Biochemist: The target is a bacterial protein called growth inhibitor, with this sequence: MTKYKFGDIVLVIFPQTDGGLKKRPAMAVLDIGDDDIVLAPITTTPRKGKGDYKIKDWQMGGLLNESWLRLAKVTCIEKVDIEYSLGHISSFDKIKIVSIWKRLF

The starting nanobody is: EVKLVESGGGLVQPGGSLRLSCAASGSTSSIQMTGWYRQTPGKQRDLVADISSDGYKRYGDSVKGRFTISRDNTKNTVYLQMNSLKPEDTAVYYCYGQDQDYNQYWGQGTQVTVSS

Structure prediction before any mutation:
């Protein structure tokens, strides 16, 4: 199984109720090397809540639009639901994201 | 539907050059990113290079300075100029497109072999 690093941006597959598939980007938060991964969702809907971050270098990370990371909305998924890696956050964004993450506690 | 056709692969000596082409047809107006991944047997596909609809370019770390991606919008074609080729560049190169909903489109692949 691939071991993802903090800040990897991946594309996650979600089944739809109509039988189709929805694909959404997310950032890897924690991977201890088993078959599951903790991800933070990424959205194109502007967000200003606690734990939300507007990604500065979204194009470097492989995202297609201005995007917001939702650090307070982390979820655990099976790695088989990751379709592939889009890229990785920039060093600038990582500094900001880690600062926000630490303040959540 | 989007169809991608690669060409330009082949056998080349180390230090040589190749130029890959990826011609896109079909519903291409929704495509937001086009480029190449490469894969060796038993390994994951790795980003080689891609270019966004607004011209932003990304390169994999191992190819920076050696490969150049470009686009000709009049032909719906993306090019990968590969210079200073090394044996570790040997792989199947897949043309890749992504639409605004992150749906992916893949070509059939073209073999690039760098061997003395």
């Amino acid at each position: 199984m691939t071991k993802y690093k903090f800040g990897d941006i991946v594309l996650v597959i979600f089944p739809q109720t109509d039988g189709g598939l929805k694909k959404r980007p997310a950032m890897a938060v924690l991977d201890i090397g088993d078959d599951d991964i903790v991800l933070a969702p990424i959205t194109t809907t502007p967000r200003k809540g606690k734990g939300d971050y507007k990604i500065k270098d979204w194009q470097m990370g492989g995202l297609l639009n201005e995007s917001w990371l939702r650090l307070a909305k982390v979820t655990c998924i099976e790695k088989v639901d990751i379709e592939y890696s889009l890229g990785h956050i920039s060093s600038f964004d990582k500094i900001k994201i880690v600062s926000i993450w630490k303040r959540l506690f | 539907e989007v169809k991608l056709v690669e060409s330009g692969g082949g056998l080349v000596q180390p230090g040589g050059s190749l130029r890959l082409s990826c011609a896109a047809s079909g519903s291409t107006s929704s495509i937001q990113m086009t480029g190449w991944y490469r894969q060796t047997p038993g390994k994951q596909r790795d980003l080689v290079a891609d270019i966004s609809s607004d011209g932003y370019k990304r390169y994999g770390d191992s190819v920076k300075g050696r490969f150049t991606i470009s686009r000709d919008n009049t032909k719906n074609t993306v090019y990968l100029q590969m210079n200073s080729l090394k044996p570790e560049d040997t792989a199947v190169y897949y043309c890749y497109g992504q639409d605004q909903d992150y749906n992916q489109y893949w070509g059939q692949g073209t073999q690039v072999t760098v061997s003395s």

Structural biologist: Every structure and outcome here comes from computation, and nothing about binding has been measured.

Biochemist: Numbering straight along each chain, the first trial is Y102M, in the nanobody's CDR3. How does it fare?

Structural biologist: It ranks far lower than the start, which remains the parent sequence. The binder's Y102 lies against the target's L11, P25, L64 and L86 and hydrogen bonds to the L64 backbone. With methionine, the complex cannot be placed reliably. Methionine is hydrophobic too, so the site probably needs the broad ring, the hydroxyl or both.

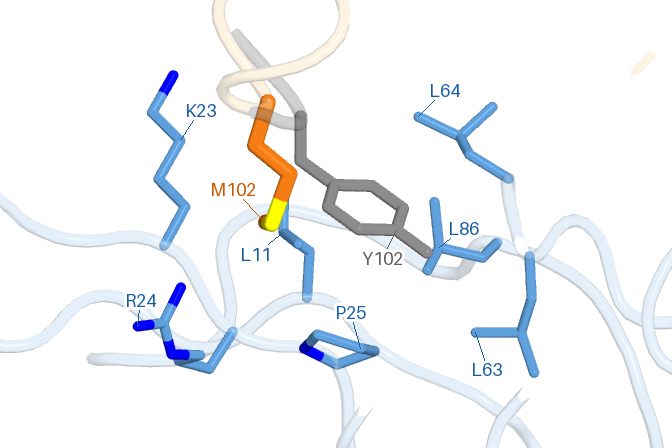
Y102M overlaid on the parent's pose near target L11, P25, L64 and L86, with the old side chain gray, the new one orange and target residues blue. In every panel, a dashed line is a polar contact in that particular model; the text counts only contacts that most of the models share.

Biochemist: What about Q32K, in CDR1?

Structural biologist: That ranks higher and becomes the parent sequence. Glutamine and lysine both rest against the target's L64. Lysine's run of methylene groups can cover a leucine while its charge stays in water, but the partner is unchanged, so the contacts don't establish why it helps.

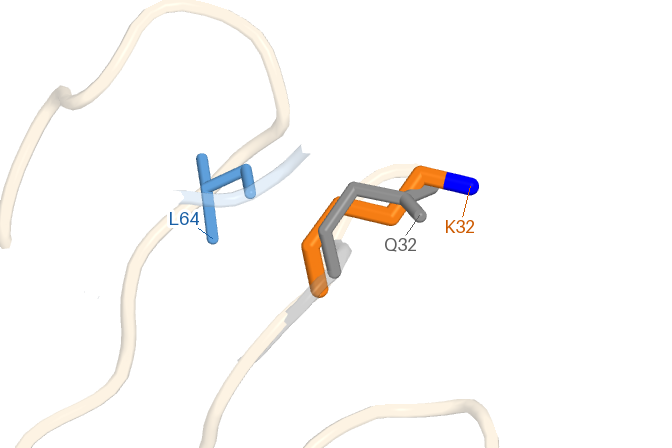
Q32K beside target L64.

Biochemist: Next comes Y56F/R58K/Y102T, across CDR2 and CDR3.

Structural biologist: The trio ranks far lower, with no dependable binding mode. In the parent, Y56 covers target Q59 and M60, while R58 touches M60 and hydrogen bonds to the L86 backbone. Y102, besides its side-chain contacts, makes a hydrogen bond from its own backbone to target Y84. Three interface residues change together, so this trial cannot apportion the loss.

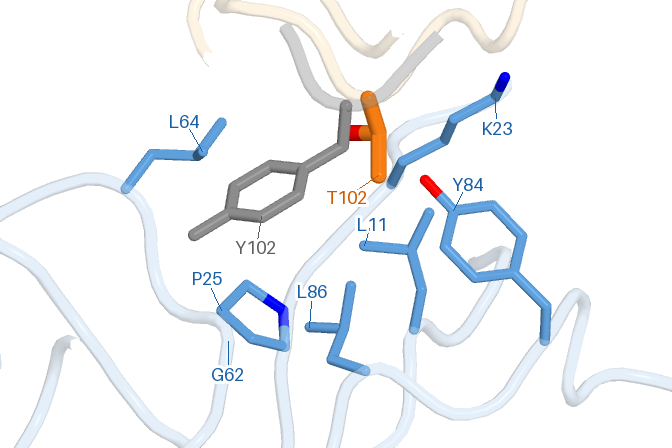
Y102T overlaid on the parent's pose, among target L11, L64, Y84 and L86.

Biochemist: And Y56F by itself?

Structural biologist: It ranks about level, and the parent stays. Phenylalanine covers target Q59 and M60 just as tyrosine does, suggesting that the ring does the work and the hydroxyl is dispensable. Elsewhere, a hydrogen bond from the binder's framework Q44 to target T2 disappears, at no evident cost.

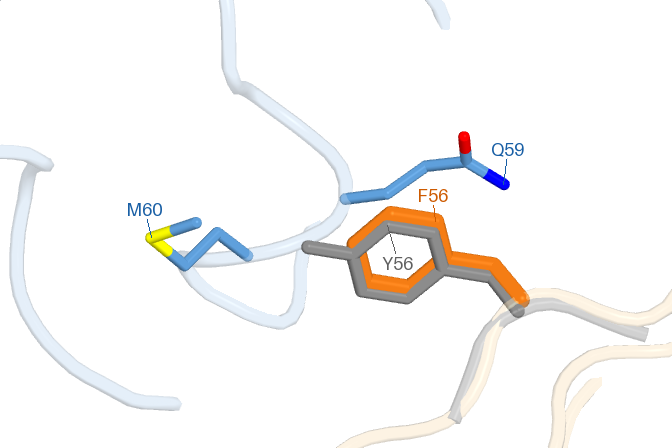
Y56F against target Q59 and M60.

Biochemist: What does Y102H do?

Structural biologist: The design ranks lower. Histidine still reaches target L11 and L64 and now touches K23, but it loses P25, L86 and the hydrogen bonds to L64 and Y84. A smaller, more polar ring seems to fill this leucine-rich site only partly.

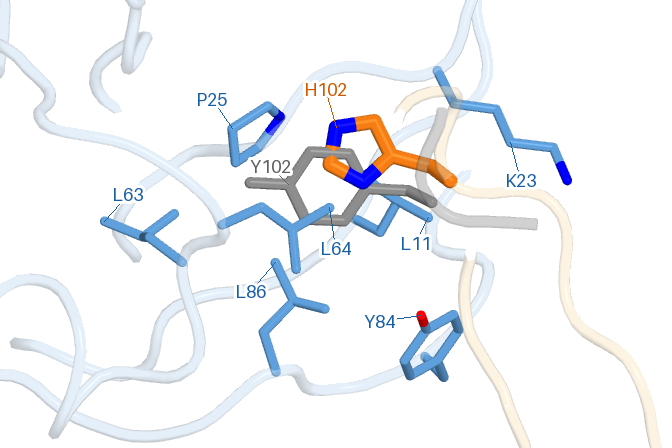
Y102H with target L11, K23, P25, L64, Y84 and L86.

Biochemist: How about Y102D at the same position?

Structural biologist: That one ranks far lower, and the prediction settles on no clear arrangement. Aspartate removes the ring and would put a short, charged group among the target's leucines, where shedding its water is likely to be costly.

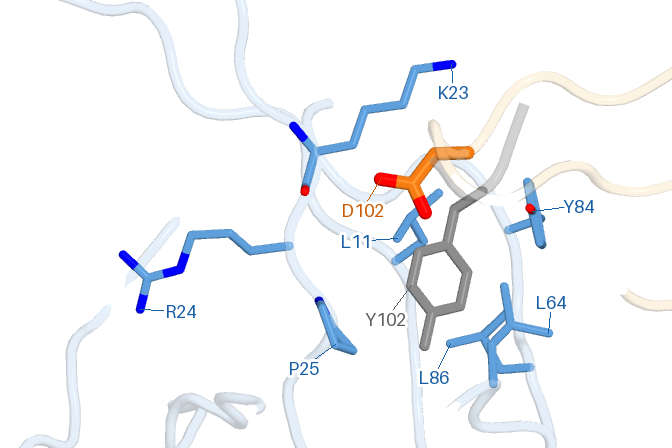
Y102D overlaid on the parent's pose, near target L11, K23, L64 and L86.

Biochemist: Where does R58K land on its own?

Structural biologist: Far lower than the parent. The docking becomes uncertain even though the positive charge is kept. Arginine's flat guanidinium group reaches farther than lysine's amine and offers more hydrogen bond donors, which may be what lets it lie along target M60 while bonding to the L86 backbone. This substitution could by itself account for the result of Y56F/R58K/Y102T.

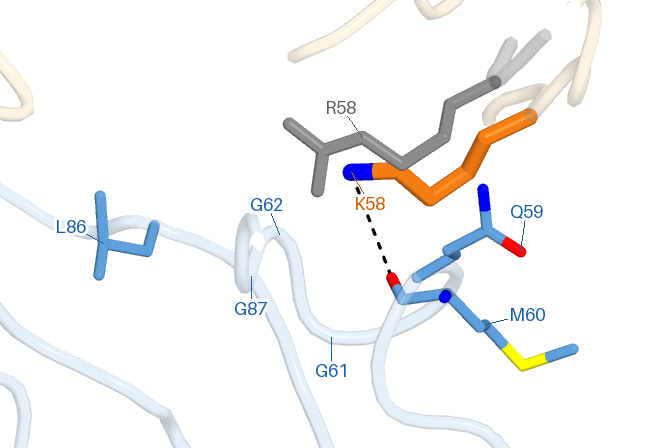
R58K with target M60, G61, L86 and G87.

Biochemist: Take R58Y/D101G/Q104N, then.

Structural biologist: It ranks far lower and yields no trustworthy complex. The binder gives up R58, along with D101, which only grazes target K23, and Q104, which leans on target Y84. Losing the arginine is a plausible cause, though a more flexible CDR3 or a shorter side chain at 104 could contribute.

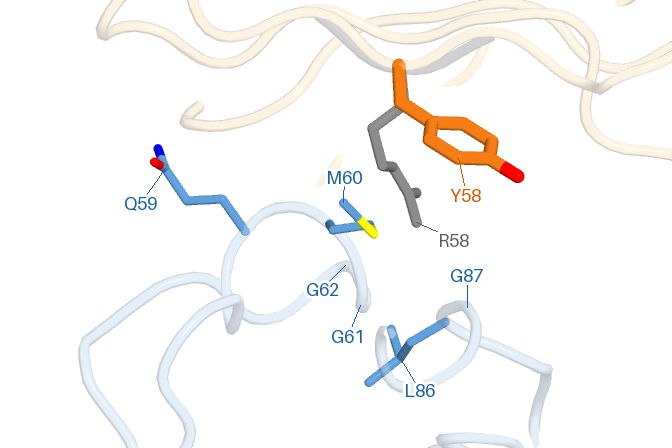
R58Y overlaid on the parent's pose, beside target M60 and L86.

Biochemist: What happens with Y56F/D101E/Y102D?

Structural biologist: This combination ranks far lower, its orientation on the target unresolved. Y102D alone does the same, whereas Y56F alone is neutral, so the missing tyrosine at 102 is the likely explanation. We learn little about whether glutamate at 101 suits the nearby target K23.

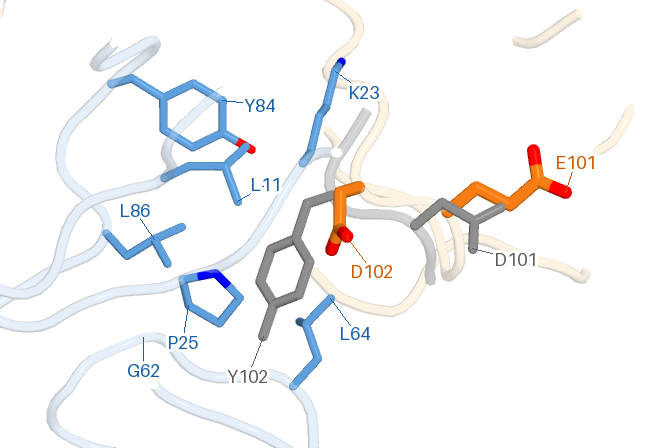
Y102D and D101E overlaid on the parent's pose, near target L11, K23, L64 and L86.

Biochemist: How does N103D, in CDR3, compare?

Structural biologist: It ranks lower. The binder's N103 hydrogen bonds to target K23, and aspartate turns that into a salt bridge. Meanwhile, the binder's Q98 loses a contact with target L64. An exposed ion pair may gain little once the cost of displacing water is paid, so a new salt bridge need not mean a better design.

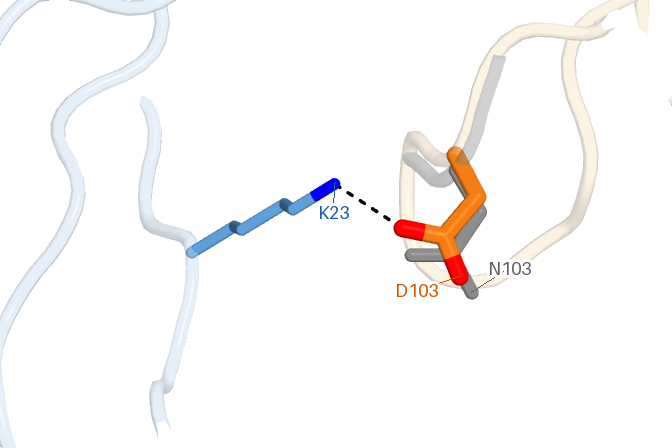
N103D beside target K23.

Biochemist: Now M33K/R58P/Y102W, one substitution in each CDR.

Structural biologist: Together they rank far lower, and no convincing interface forms. The binder's M33 lies against target L64 in the parent. Proline at 58 cannot supply arginine's hydrogen bond and may distort the backbone, while tryptophan may be too bulky at 102. None of these effects is separated here.

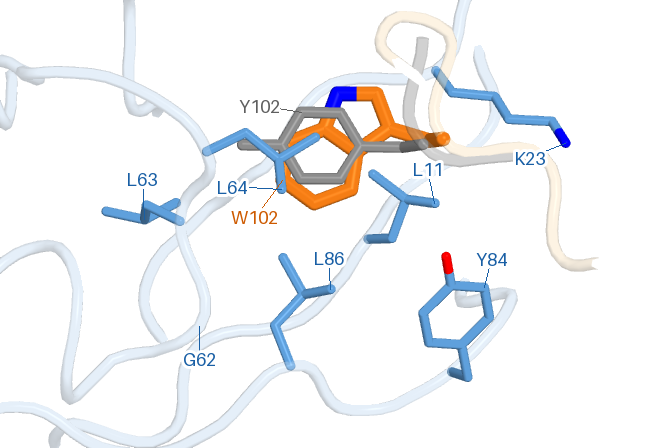
Y102W among target L11, L63, L64, Y84 and L86.

Biochemist: And R58K/Y102W/N103Y?

Structural biologist: That also ranks far lower, with the binder's placement in doubt. It alters the residues that hydrogen bond to target L86, L64 and K23. R58K is damaging enough alone that the two new aromatic residues cannot be judged from this result.

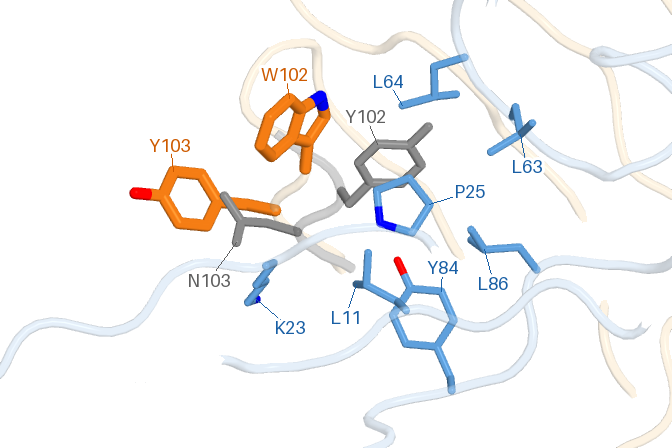
Y102W and N103Y overlaid on the parent's pose, with target L11, K23, L64 and L86.

Biochemist: What does N103W give alone?

Structural biologist: A design that ranks far lower and has no well-defined position on the target. Tryptophan lacks the amide oxygen with which asparagine can accept a hydrogen bond from target K23, and its bulk may disturb the neighboring binder Y102. With the aspartate result, this suggests that 103 prefers something small, polar and uncharged.

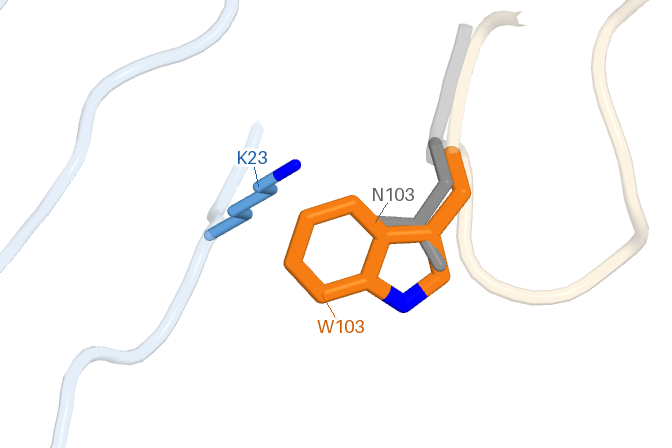
N103W overlaid on the parent's pose, next to target K23.

Biochemist: Back in CDR1, what about M33R?

Structural biologist: This ranks higher, and the parent sequence now carries Q32K/M33R. Methionine lies on target L64, whereas arginine settles against G62 in the same loop. Glycine leaves the backbone exposed, which may suit a long side chain with a polar tip. The gain comes even though the binder's Q98 loses target L64 and Y102 loses target P25, so neither contact looks essential.

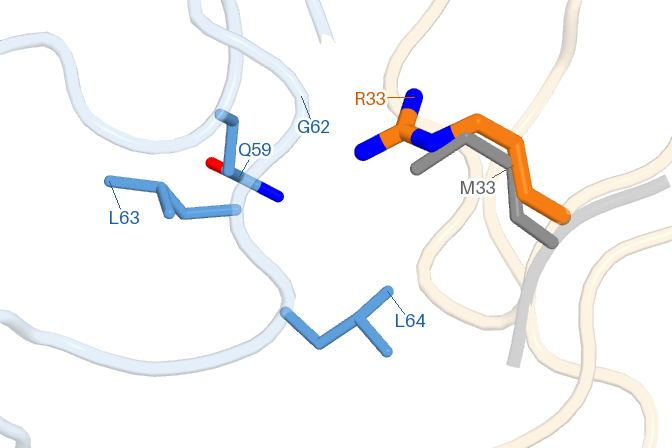
M33R with target Q59, G62, L63 and L64.

Biochemist: From there, how does R33S/Y56W/Y102Q do?

Structural biologist: It ranks far lower, and the modelled complex is unreliable. Serine is probably too short to reach target G62, tryptophan enlarges the ring over Q59 and M60, and glutamine takes the aromatic surface away from L11, L64 and L86. The change at 102 fits the earlier losses there, but it is not isolated.

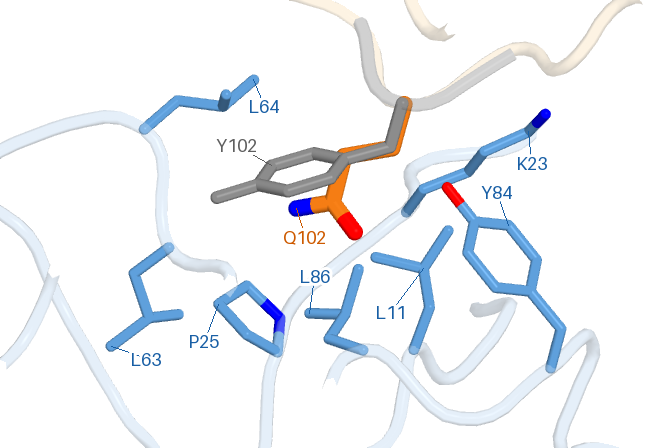
Y102Q overlaid on the parent's pose, among target L11, L64, Y84 and L86.

Biochemist: What is the result for S52T/Y56F/Q104R?

Structural biologist: It ranks higher, and all three substitutions join the parent sequence. Each keeps its partners: T52 brushes target Q59 as serine does, F56 covers Q59 and M60, and R104 replaces glutamine against Y84. The binder's Y102 also gains a contact with target L63. Arginine can stack favorably on an aromatic ring, and Y56F alone is neutral in an earlier parent, but no single substitution can be given the credit.

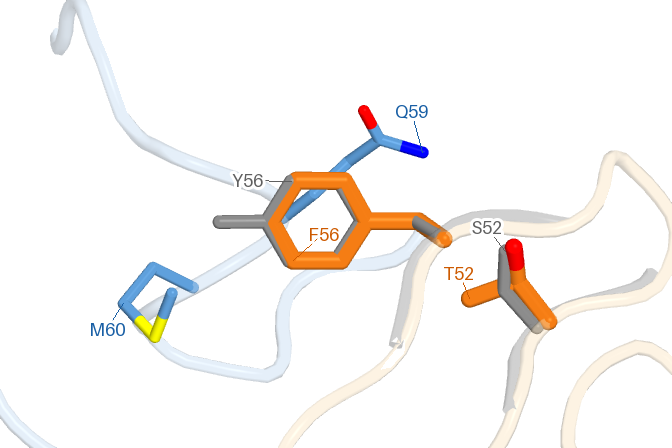
Y56F and S52T beside target Q59 and M60.

Biochemist: Consider T52R/D54T/Y102H.

Structural biologist: The variant ranks far lower. R52 touches target L64 and makes new hydrogen bonds to the backbone of L63 and L64. However, the binder's K32 loses L64 and R33 loses the hydrogen bond it makes to the L63 backbone in the parent, as though the new arginine displaces them. T54 only skims target Q59, where aspartate forms a hydrogen bond. H102 keeps L11, L64 and the bond to Y84, but gives up L63, L86 and the bond to L64. Histidine there is already unfavorable alone, and the other changes may add to the loss.

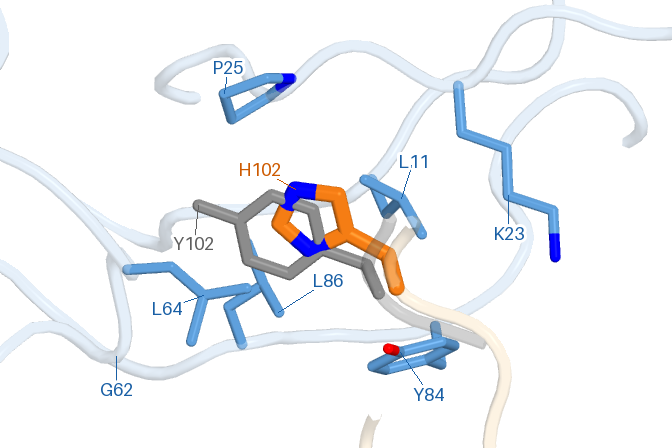
Y102H with target L11, L64, Y84 and L86.

Biochemist: And D54N, in CDR2?

Structural biologist: Its ranking is essentially unchanged, so the parent is kept. Asparagine preserves the hydrogen bond to target Q59, which suggests that the negative charge is unnecessary.

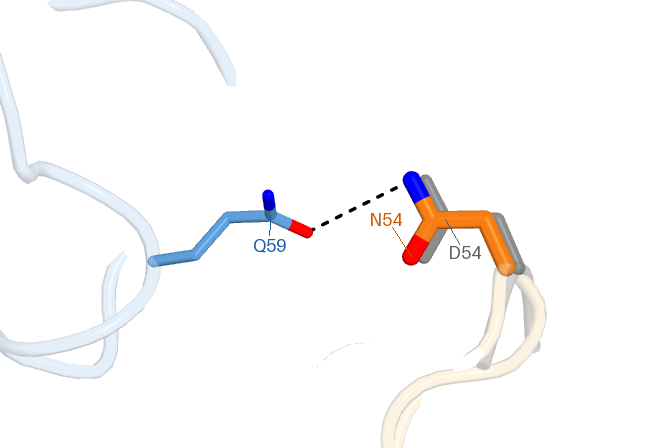
D54N beside target Q59.

Biochemist: Which design comes out best overall?

Structural biologist: The one carrying Q32K/M33R/S52T/Y56F/Q104R. It ranks far higher than the start, and its interface is predicted with confidence. Its sequence is: EVKLVESGGGLVQPGGSLRLSCAASGSTSSIKRTGWYRQTPGKQRDLVADITSDGFKRYGDSVKGRFTISRDNTKNTVYLQMNSLKPEDTAVYYCYGQDQDYNRYWGQGTQVTVSS

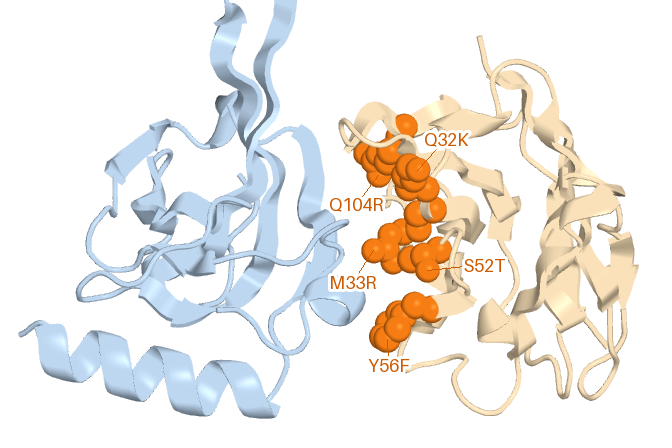
The whole final complex, with the target pale blue, the binder pale orange and side chains that differ from the start as orange spheres.

Biochemist: So what does this target want from a binder?

Structural biologist: The predictions favor two anchors. The binder's Y102 sets its ring among target L11, L63, L64 and L86 and hydrogen bonds to the L64 backbone and to Y84. R58 lies along target M60 and bonds to the backbone of M60 and L86. Every design that changes either anchor ranks lower.

Around them, the predictions favor long, basic side chains in CDR1, with K32 against target L64 and R33 reaching G62 and the L63 backbone. Position 56 takes an aromatic ring over target Q59 and M60, with or without a hydroxyl, and 54 takes aspartate or asparagine to bond with Q59. In CDR3, N103 supplies a small, neutral partner for target K23, while Q98 hydrogen bonds to Y84 and R104 rests against it. R104 and the small T52 are supported only as part of a combination.

The changes to avoid, by these predictions, are methionine, histidine or aspartate at 102, even the conservative lysine at 58, and tryptophan or a negative charge at 103. Extra hydrogen bonds or a salt bridge are no assurance of better predicted binding, especially when existing contacts are lost alongside them.